Design review of a minibinder against a Paremcibacter congregatus glyoxalase

The surface this binder covers is made mainly of two helical stretches of the glyoxalase from Paremcibacter congregatus and the loops that follow them. It offers exposed methionines, several glutamates, an arginine and accessible backbone. The binder is a 73-residue minibinder that meets it with a sheet.

Target sequence: MPTHPSHALPILFYQDVRNALTWLEETYGFNPIVVFEDDAGAIVHAEMMLGSAHIMLGPAGMVEWAVSPQKQHGWNTQQTYIYVDDVDAHHVGVEMMRGVTATVPEKQFYGDKTYRTTDIEGHRWIFAERIKTASKEEMAKATGLTVR

Starting binder sequence: EKELKMLLEVTAPDGSFLKLARKGGKVWGKLNSNHRLPVVSADNLDDLKEKLKKVAKEKGAYAINIDEVDFNV

The predicted pose of the binder on its target:
């Protein structure tokens, strides 16, 4: 029997999938694992890995709802949250790339150290390292919120 | 040294690159080659060069020959 991953896999839409593949590899360190090209050499589907994180990419505009932030005034309806082994090192690697802006990595009350950045077409990313496991009680105490 | 200072950028004809930078009292290397490598750091450029050589050898990443790069920056 064939098997399938048990994880959610984000599908990100890009106006220029080939440029996005190169940019994500060079800037965030994703590696392509499969690329589907049509007869004209256009990429119609691609998948990349960073550690255990698995993402999919496709061309924007094949259907009206499949859009890139580049064509939506930079609006996003979600962010992609990616764990990396060393978030401080990952952040330095992003800062080395020209024209890329990222927030400073900061420890969060829920036990991750995170930073935020925006890709070549305006998709939003959070890169994180789990530095401790915080209980619901600890998080409630730290924030003054009800955590259930 | 809180802010990143770029020290060196080398690009190979196939689009592979090596970037060196100083930040936070450390030196950092980013090597993007046929085999993408992690960002590595060291206390000084000599140690950084040796780390980059070791990782490049382990991964078979030879598009940029680390031995021939001048780390006196």
């Amino acid at each position: 029997m064939p098997t399938h991953p048990s994880h959610a896999l984000p599908i990100l839409f890009y106006q220029d999938v080939r440029n996005a593949l190169t940019w994500l590899e060079e800037t965030y360190g994703f590696n392509p694992i499969v690329v589907f090209e049509d007869d004209a050499g256009a990429i119609v589907h691609a998948e990349m890995m960073l550690g255990s994180a698995h993402i999919m990419l496709g061309p924007a505009g094949m259907v009206e709802w499949a859009v890139s932030p580049q064509k939506q005034h930079g609006w996003n309806t979600q962010q992609t949250y990616i764990y990396v082994d060393d978030v401080d090192a990952h952040h330095v690697g992003v800062e080395m790339m020209r024209g890329v802006t990222a927030t400073v990595p900061e420890k969060q009350f829920y036990g991750d150290k995170t930073y935020r950045t925006t890709d070549i077409e305006g998709h939003r990313w959070i890169f994180a390292e789990r530095i401790k496991t915080a209980s619901k009680e600890e998080m409630a105490k730290a924030t003054g919120l009800t955590v259930r | 040294e809180k802010e990143l200072k770029m020290l060196l950028e080398v690009t190979a004809p196939d689009g592979s690159f090596l970037k060196l930078a100083r930040k936070g009292g450390k030196v950092w290397g980013k090597l993007n080659s046929n085999h993408r490598l992690p960002v590595v750091s060291a206390d000084n450029l000599d140690d950084l060069k040796e780390k980059l050589k070791k990782v490049a050898k382990e991964k078979g990443a030879y598009a940029i020959n680390i031995d021939e790069v001048d780390f006196n920056v």

All structures here are computed, and every effect on binding is a call made from a predicted interface, never a measurement.

At the start, the target's Met96 lies against binder residues Leu4, Met6, Lys19, Ala21, Trp28 and Lys30. Binder Lys30 also hydrogen bonds to the target backbone at Glu26, Thr27 and Gly93, while binder Glu9 and Lys23 form salt bridges with target Arg98 and Glu95, respectively. Each variant is compared with the parent, meaning the best design so far. Changes always refer to the binder.

The first variant combines K19L, K23F and K30L, and the modelled interaction gets much weaker. Leu30 still touches target Gly93 and Met96 but has no amino group to make the backbone hydrogen bonds. Phe23 trades the salt bridge with target Glu95 for packing on Val92, and Leu19 loses target Met97. The lost polar contacts are a likely cause, though the changes cannot be separated.

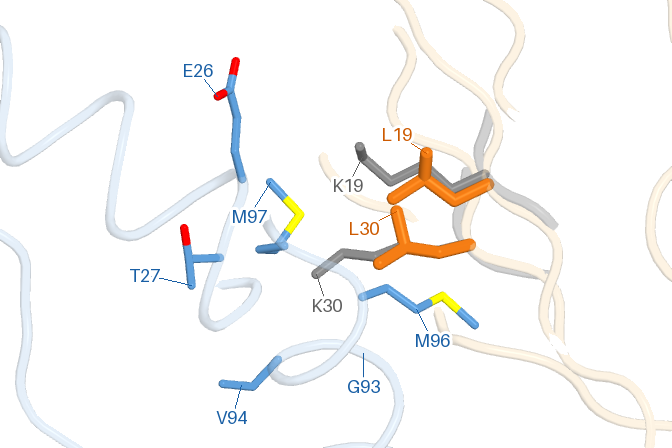
K30L and K19L near target Glu26, Thr27, Gly93, Met96 and Met97, with old side chains gray, new ones orange and target residues blue. In every panel, a dashed line is a polar contact in that particular model; the text goes by what most predictions agree on, which may be fewer bonds.

With N32F and D46K, the modelled interaction weakens. On the third strand, Phe32 reaches target Glu25 as well as Glu26, which Asn32 already touched. Position 46, in the binder's helix, has no lasting target contact with either residue. These contacts do not explain the decline.

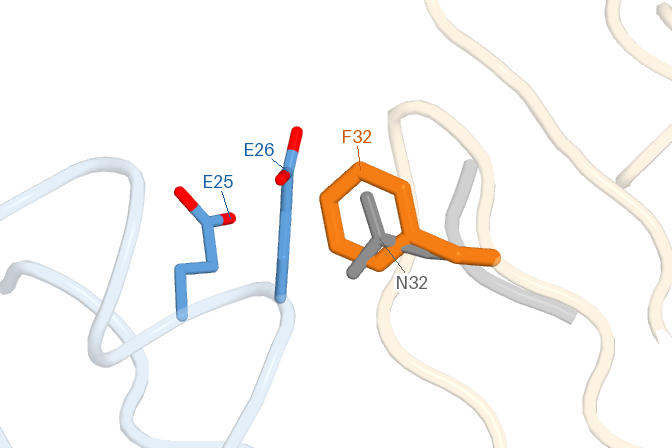
N32F beside target Glu25 and Glu26.

Combining E1D, N32H and D46K also gives a weaker modelled interaction. His32 likewise spreads over target Glu25 and Glu26, but binder Lys30 loses target Met97, and binder Arg36 loses its hydrogen bond to the target's Gly29 backbone. Positions 1 and 46 stay off the interface. D46K is a suspect because this variant and the previous one share it, but it is never tested alone.

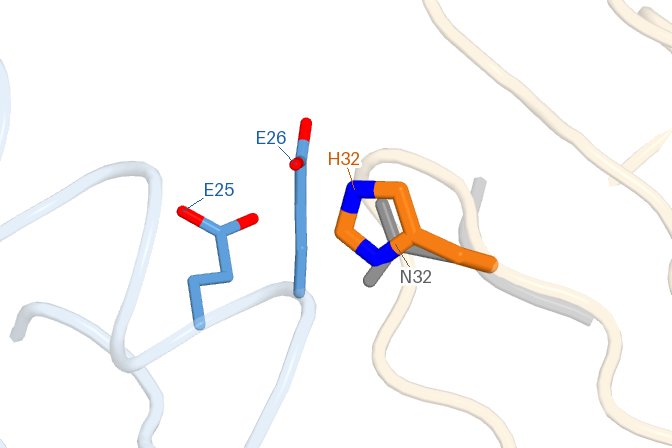
N32H next to target Glu25 and Glu26.

L4V, E9D and G15F together make the modelled interaction far weaker. Val4, in the opening loop, keeps target Glu95 but no longer reaches Met96, and Asp9 gives up the salt bridge to target Arg98. Both are a carbon shorter than before, suggesting that reach matters. Phe15 only grazes target Glu26, as the glycine did.

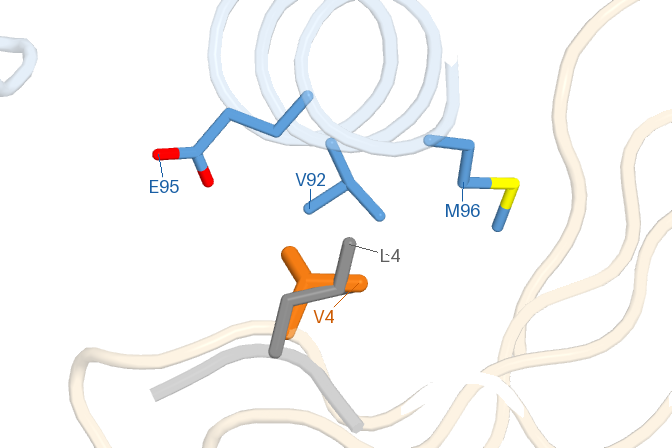
L4V with target Val92, Glu95 and Met96.

The next variant carries N32F, A61M and Y62H, and the modelled interaction gets stronger. Phe32 again lies across target Glu25 and Glu26, whose side-chain carbons can support a ring. Binder His35 gains hydrogen bonds to target Glu25 and Asn31, while binder Arg36 leaves target Gly29. Loop residues Met61 and His62 make no stable target contact, so any effect is presumably indirect. Given its earlier showing, N32F cannot take sole credit. This variant becomes the parent.

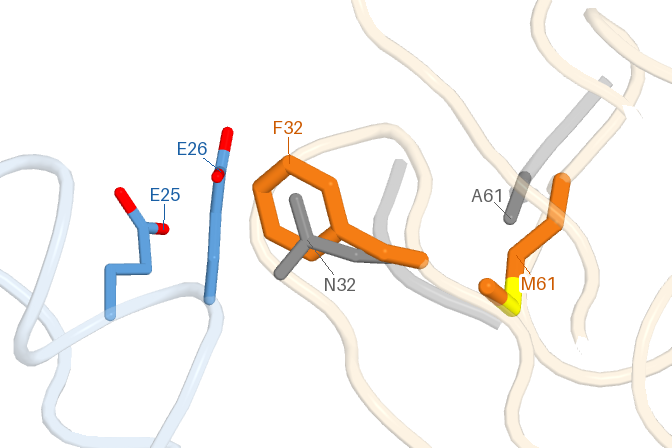
N32F and A61M, with target Glu25 and Glu26 drawn.

H35K with L37A leaves the modelled interaction about where it was. Lys35 rests on target Pro32 in place of the histidine's hydrogen bonds to Glu25 and Asn31. Ala37 only skims the target, as Leu37 did, and binder Trp28 slips off target Met96. The His35 bonds therefore look dispensable in this setting. The parent is unchanged.

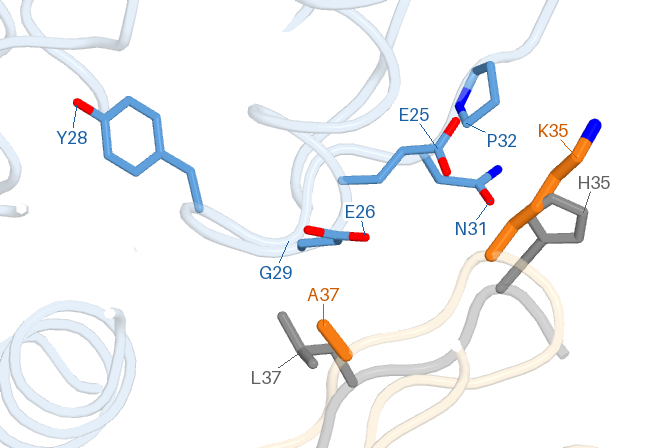
H35K and L37A near target Glu25, Gly29, Asn31 and Pro32.

After L37M and P38A, the modelled interaction is stronger. Met37, on the fourth strand, settles against target Gly29, which Leu37 only brushed. Glycine leaves its backbone exposed, and a flexible nonpolar side chain may cover it well. Position 38 makes no lasting contact, although removing proline could relax the strand. Binder Lys19 also ends up near the like charge of target Arg98. Both changes are carried into the new parent.

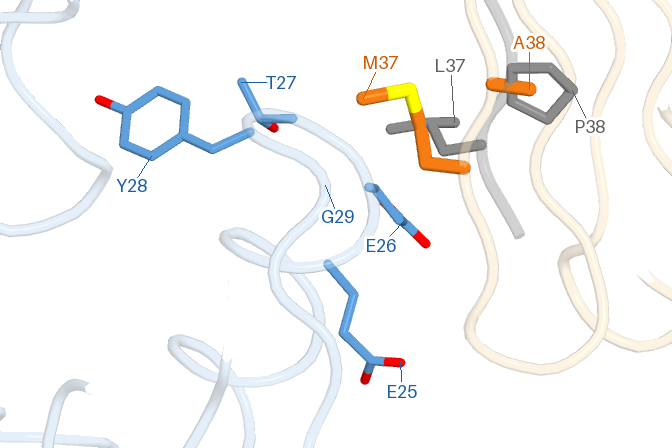
L37M and P38A beside the target stretch from Glu25 to Gly29.

A variant with L20A, K30R and H35K has a much weaker modelled interaction. Arg30 keeps the lysine's backbone hydrogen bonds and adds packing on target Thr27, but Lys35 loses the histidine's hold on target Glu25 and Pro32, and binder Met37 leaves target Gly29. Position 20 does not contact the target. Since H35K was tolerated earlier, the bulkier arginine or a fold loosened by Ala20 seems more likely to blame.

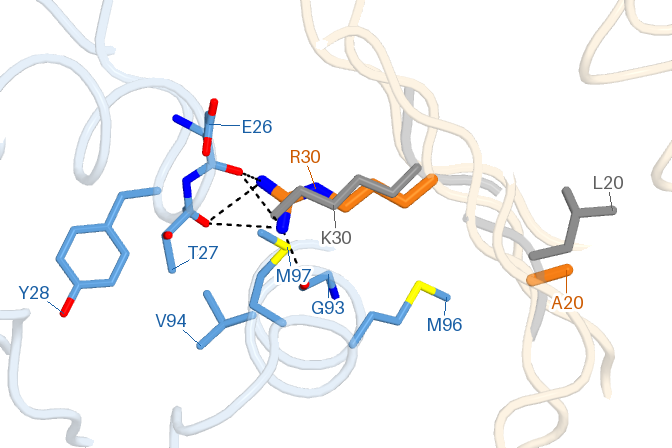
K30R and L20A, with target Glu26, Thr27, Gly93, Met96 and Met97.

L4K, L20D and F32N weaken the modelled interaction sharply. The complex has no reliable predicted arrangement, so new contacts cannot be read. In the parent, Leu4 covers target Glu95 and Met96, and Phe32 covers Glu25 and Glu26. Both become polar, and Asp20 puts a charge at a strand position that may face the binder's core.

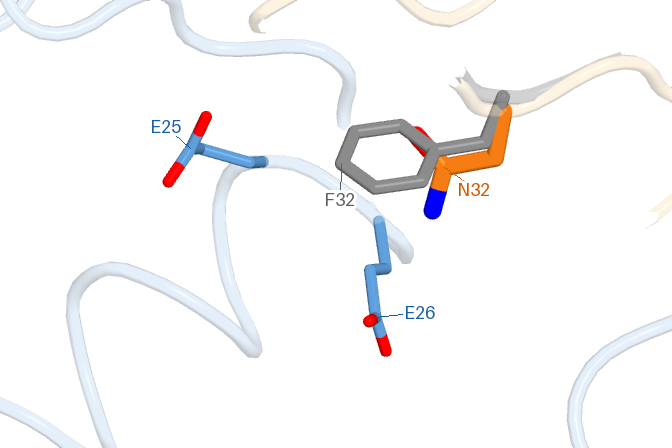
F32N near target Glu25 and Glu26, with the variant superimposed on the parent's pose.

Pairing K19H with M37D makes the modelled interaction weaker. His19 stays on target Met96 and Met97, adds a hydrogen bond to the Met96 backbone and removes the like-charge pairing with Arg98, all apparently helpful. Asp37, however, scarcely reaches target Gly29 and brings a negative charge near Glu25 and Glu26, making it the likelier liability.

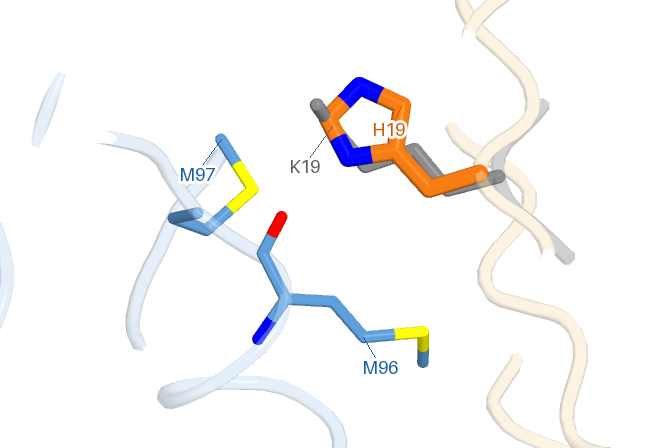
K19H against target Met96 and Met97.

The modelled interaction is far weaker with A21Y and W28M. Trp28 spans target Ala89, Val92 and Met96, whereas Met28 holds only Val92. Tyr21 keeps the alanine's contact with Met96 and hydrogen bonds to its backbone, but binder Met6 loses that residue. Removing one ring and adding another nearby probably spoils the fit around the target methionine.

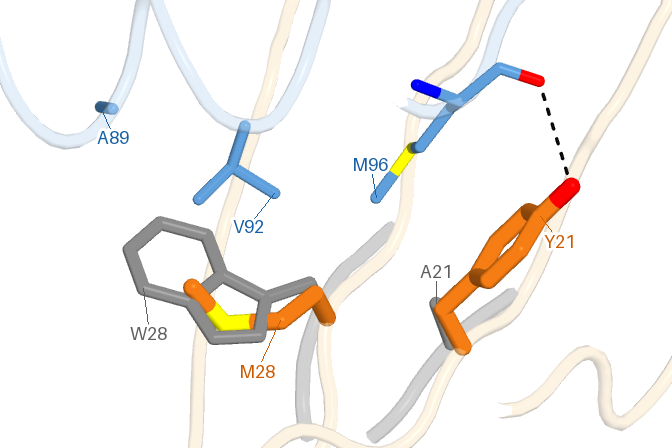
W28M and A21Y around target Ala89, Val92 and Met96.

G29D, K30R and F32R, all on the third strand, bring a large drop in the strength of the modelled interaction. Arg30 again preserves the backbone hydrogen bonds, but loses target Met96. Arg32 hardly meets target Glu25 and Glu26 despite its complementary charge, and binder Phe17 loses target Met97. Binder position 29 remains marginal to the interface, though aspartate could strain the sheet.

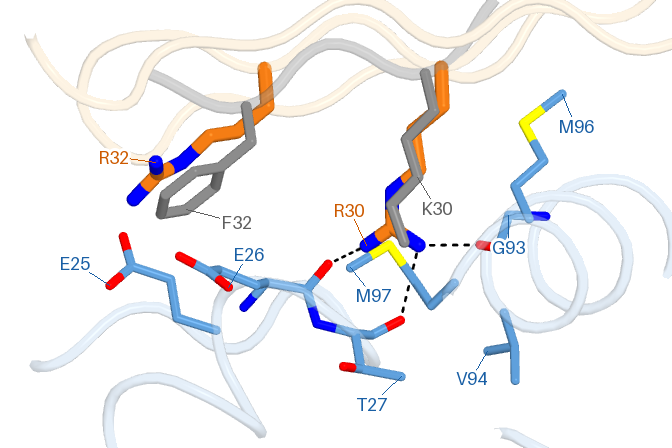
K30R and F32R with target Glu25, Glu26, Thr27, Gly93, Met96 and Met97.

Together, F17L, K30R and F32L leave the modelled interaction much weaker. Leu17 loses the ring's contacts with target Glu26 and Met97, Leu32 keeps only Glu26, and the salt bridge from binder Glu9 to target Arg98 disappears. Arg30 retains the lysine's partners, so the smaller side chains at 17 and 32 offer the more visible explanation.

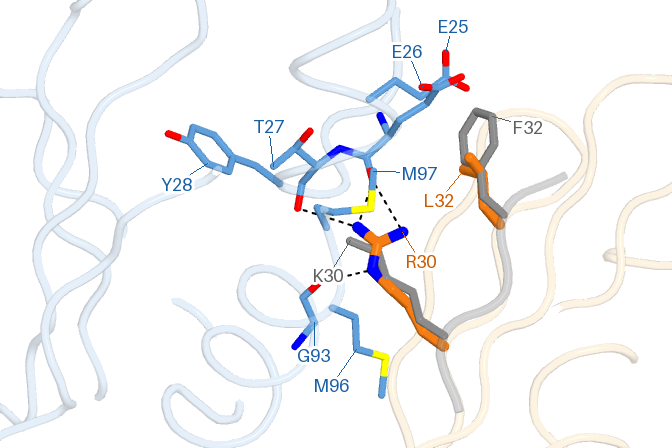
K30R and F32L near target Glu25, Glu26, Thr27, Gly93, Met96 and Met97.

F17P and F32V yield a weaker modelled interaction. Pro17 has no lasting target contact, Val32 touches only target Glu26, and binder His35 switches its hydrogen bond from target Glu25 to Glu26. Again, the loss of both rings is a plausible cause. The penalty is milder than in the preceding variant, hinting that K30R contributed there.

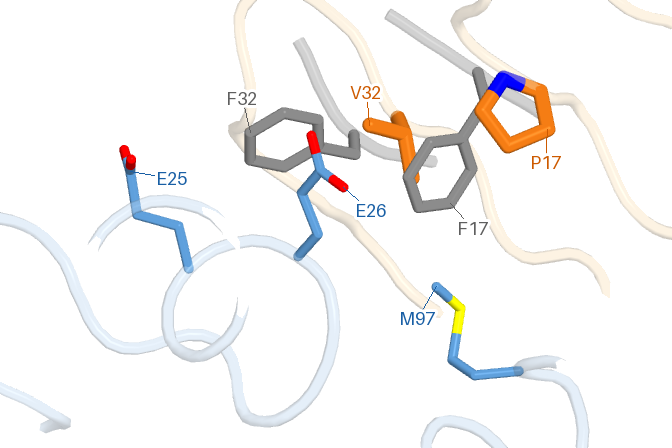
F32V and F17P by target Glu25, Glu26 and Met97.

For L4P with K30L, the modelled interaction gets much weaker. Pro4 keeps target Glu95 but loses Met96, as valine did. Leu30 touches only Met96 and forfeits the backbone hydrogen bonds. Target Gly93 lies near the end of a helix, where free carbonyls should suit a lysine amino group far better than a hydrocarbon.

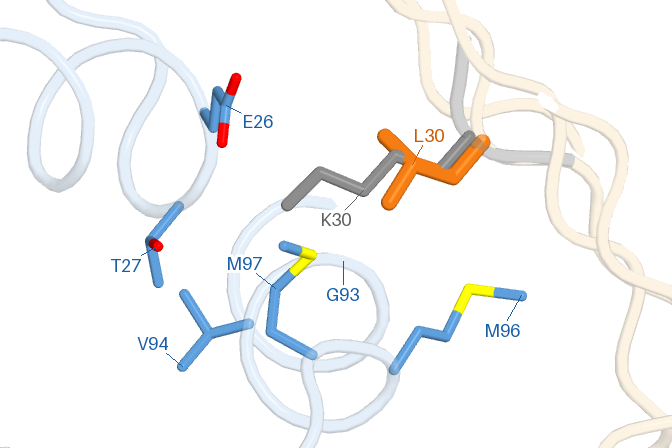
K30L among target Glu26, Thr27, Gly93, Met96 and Met97.

F17W and M37V produce little change in the modelled interaction. Trp17 keeps target Glu26 and Met97 and adds a hydrogen bond to Glu26, while Val37 packs against Glu26 and Gly29. Offsetting this, binder Lys19 loses target Met96 and binder Phe32 loses target Glu25. Another aromatic at 17 and another nonpolar residue at 37 seem acceptable, but the parent stays.

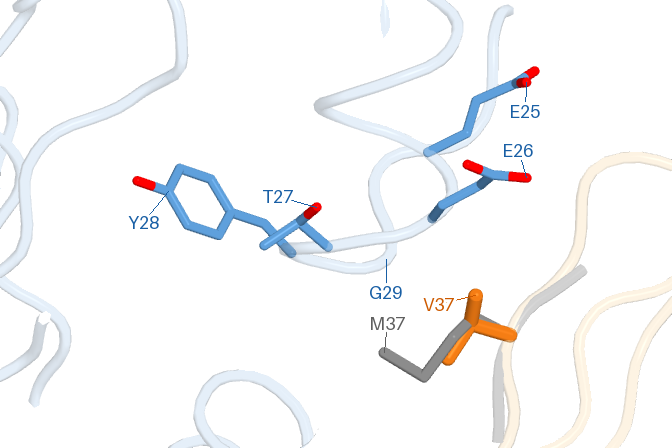
M37V alongside target residues Glu25 through Gly29.

With K30E, F32H and M37L, the modelled interaction is greatly weakened. Glu30 still touches target Gly93 and Met96, but its carboxylate cannot donate hydrogen bonds to backbone carbonyls and probably repels them. Binder Phe17 and Lys19 both lose target Met97. His32 hydrogen bonds to target Glu25 while leaving Glu26, and Leu37 stays on target Gly29. The charge reversal is the likeliest cause, though it is not isolated.

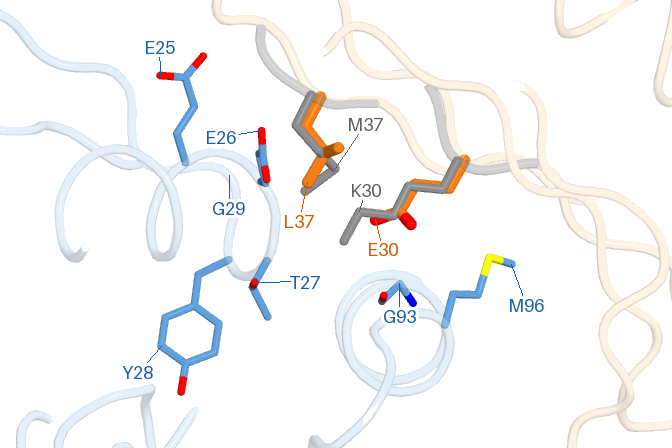
K30E and M37L with target Glu26, Thr27, Gly29, Gly93 and Met96.

The best design overall carries N32F, L37M, P38A, A61M and Y62H. Its modelled interaction is much stronger than that of the starting design, and its interface is predicted with confidence.

Final binder sequence: EKELKMLLEVTAPDGSFLKLARKGGKVWGKLFSNHRMAVVSADNLDDLKEKLKKVAKEKGMHAINIDEVDFNV

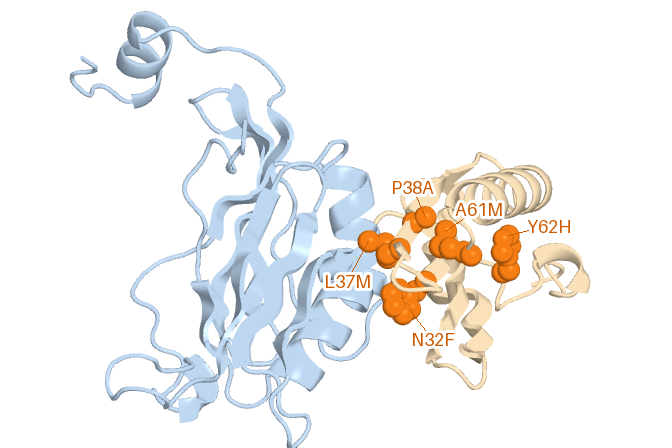
The whole final complex, with the target pale blue, the binder pale orange and side chains that differ from the start as orange spheres.

The predictions favor a binder that surrounds target Met96 and anchors to the nearby backbone. Lysine is preferred at binder position 30, bonding to target Glu26, Thr27 and Gly93. Every variant with leucine, glutamate or arginine there has a much weaker modelled interaction, although each carries other changes too. Around Met96, the favored set is Leu4, Met6, Lys19, a small Ala21 and the broad ring of Trp28, with Glu9 and Lys23 reaching target Arg98 and Glu95.

On the other side, the predictions favor phenylalanine or tryptophan at 17 over target Glu26 and Met97, phenylalanine at 32 across target Glu25 and Glu26, and a nonpolar residue such as methionine or valine at 37 over target Gly29. Position 35 appears more forgiving. They argue against shortening residues 4 and 9, removing the rings at 17, 28 and 32, placing an acid at 30 or 37, and replacing Leu20, which may support the fold without contacting the target.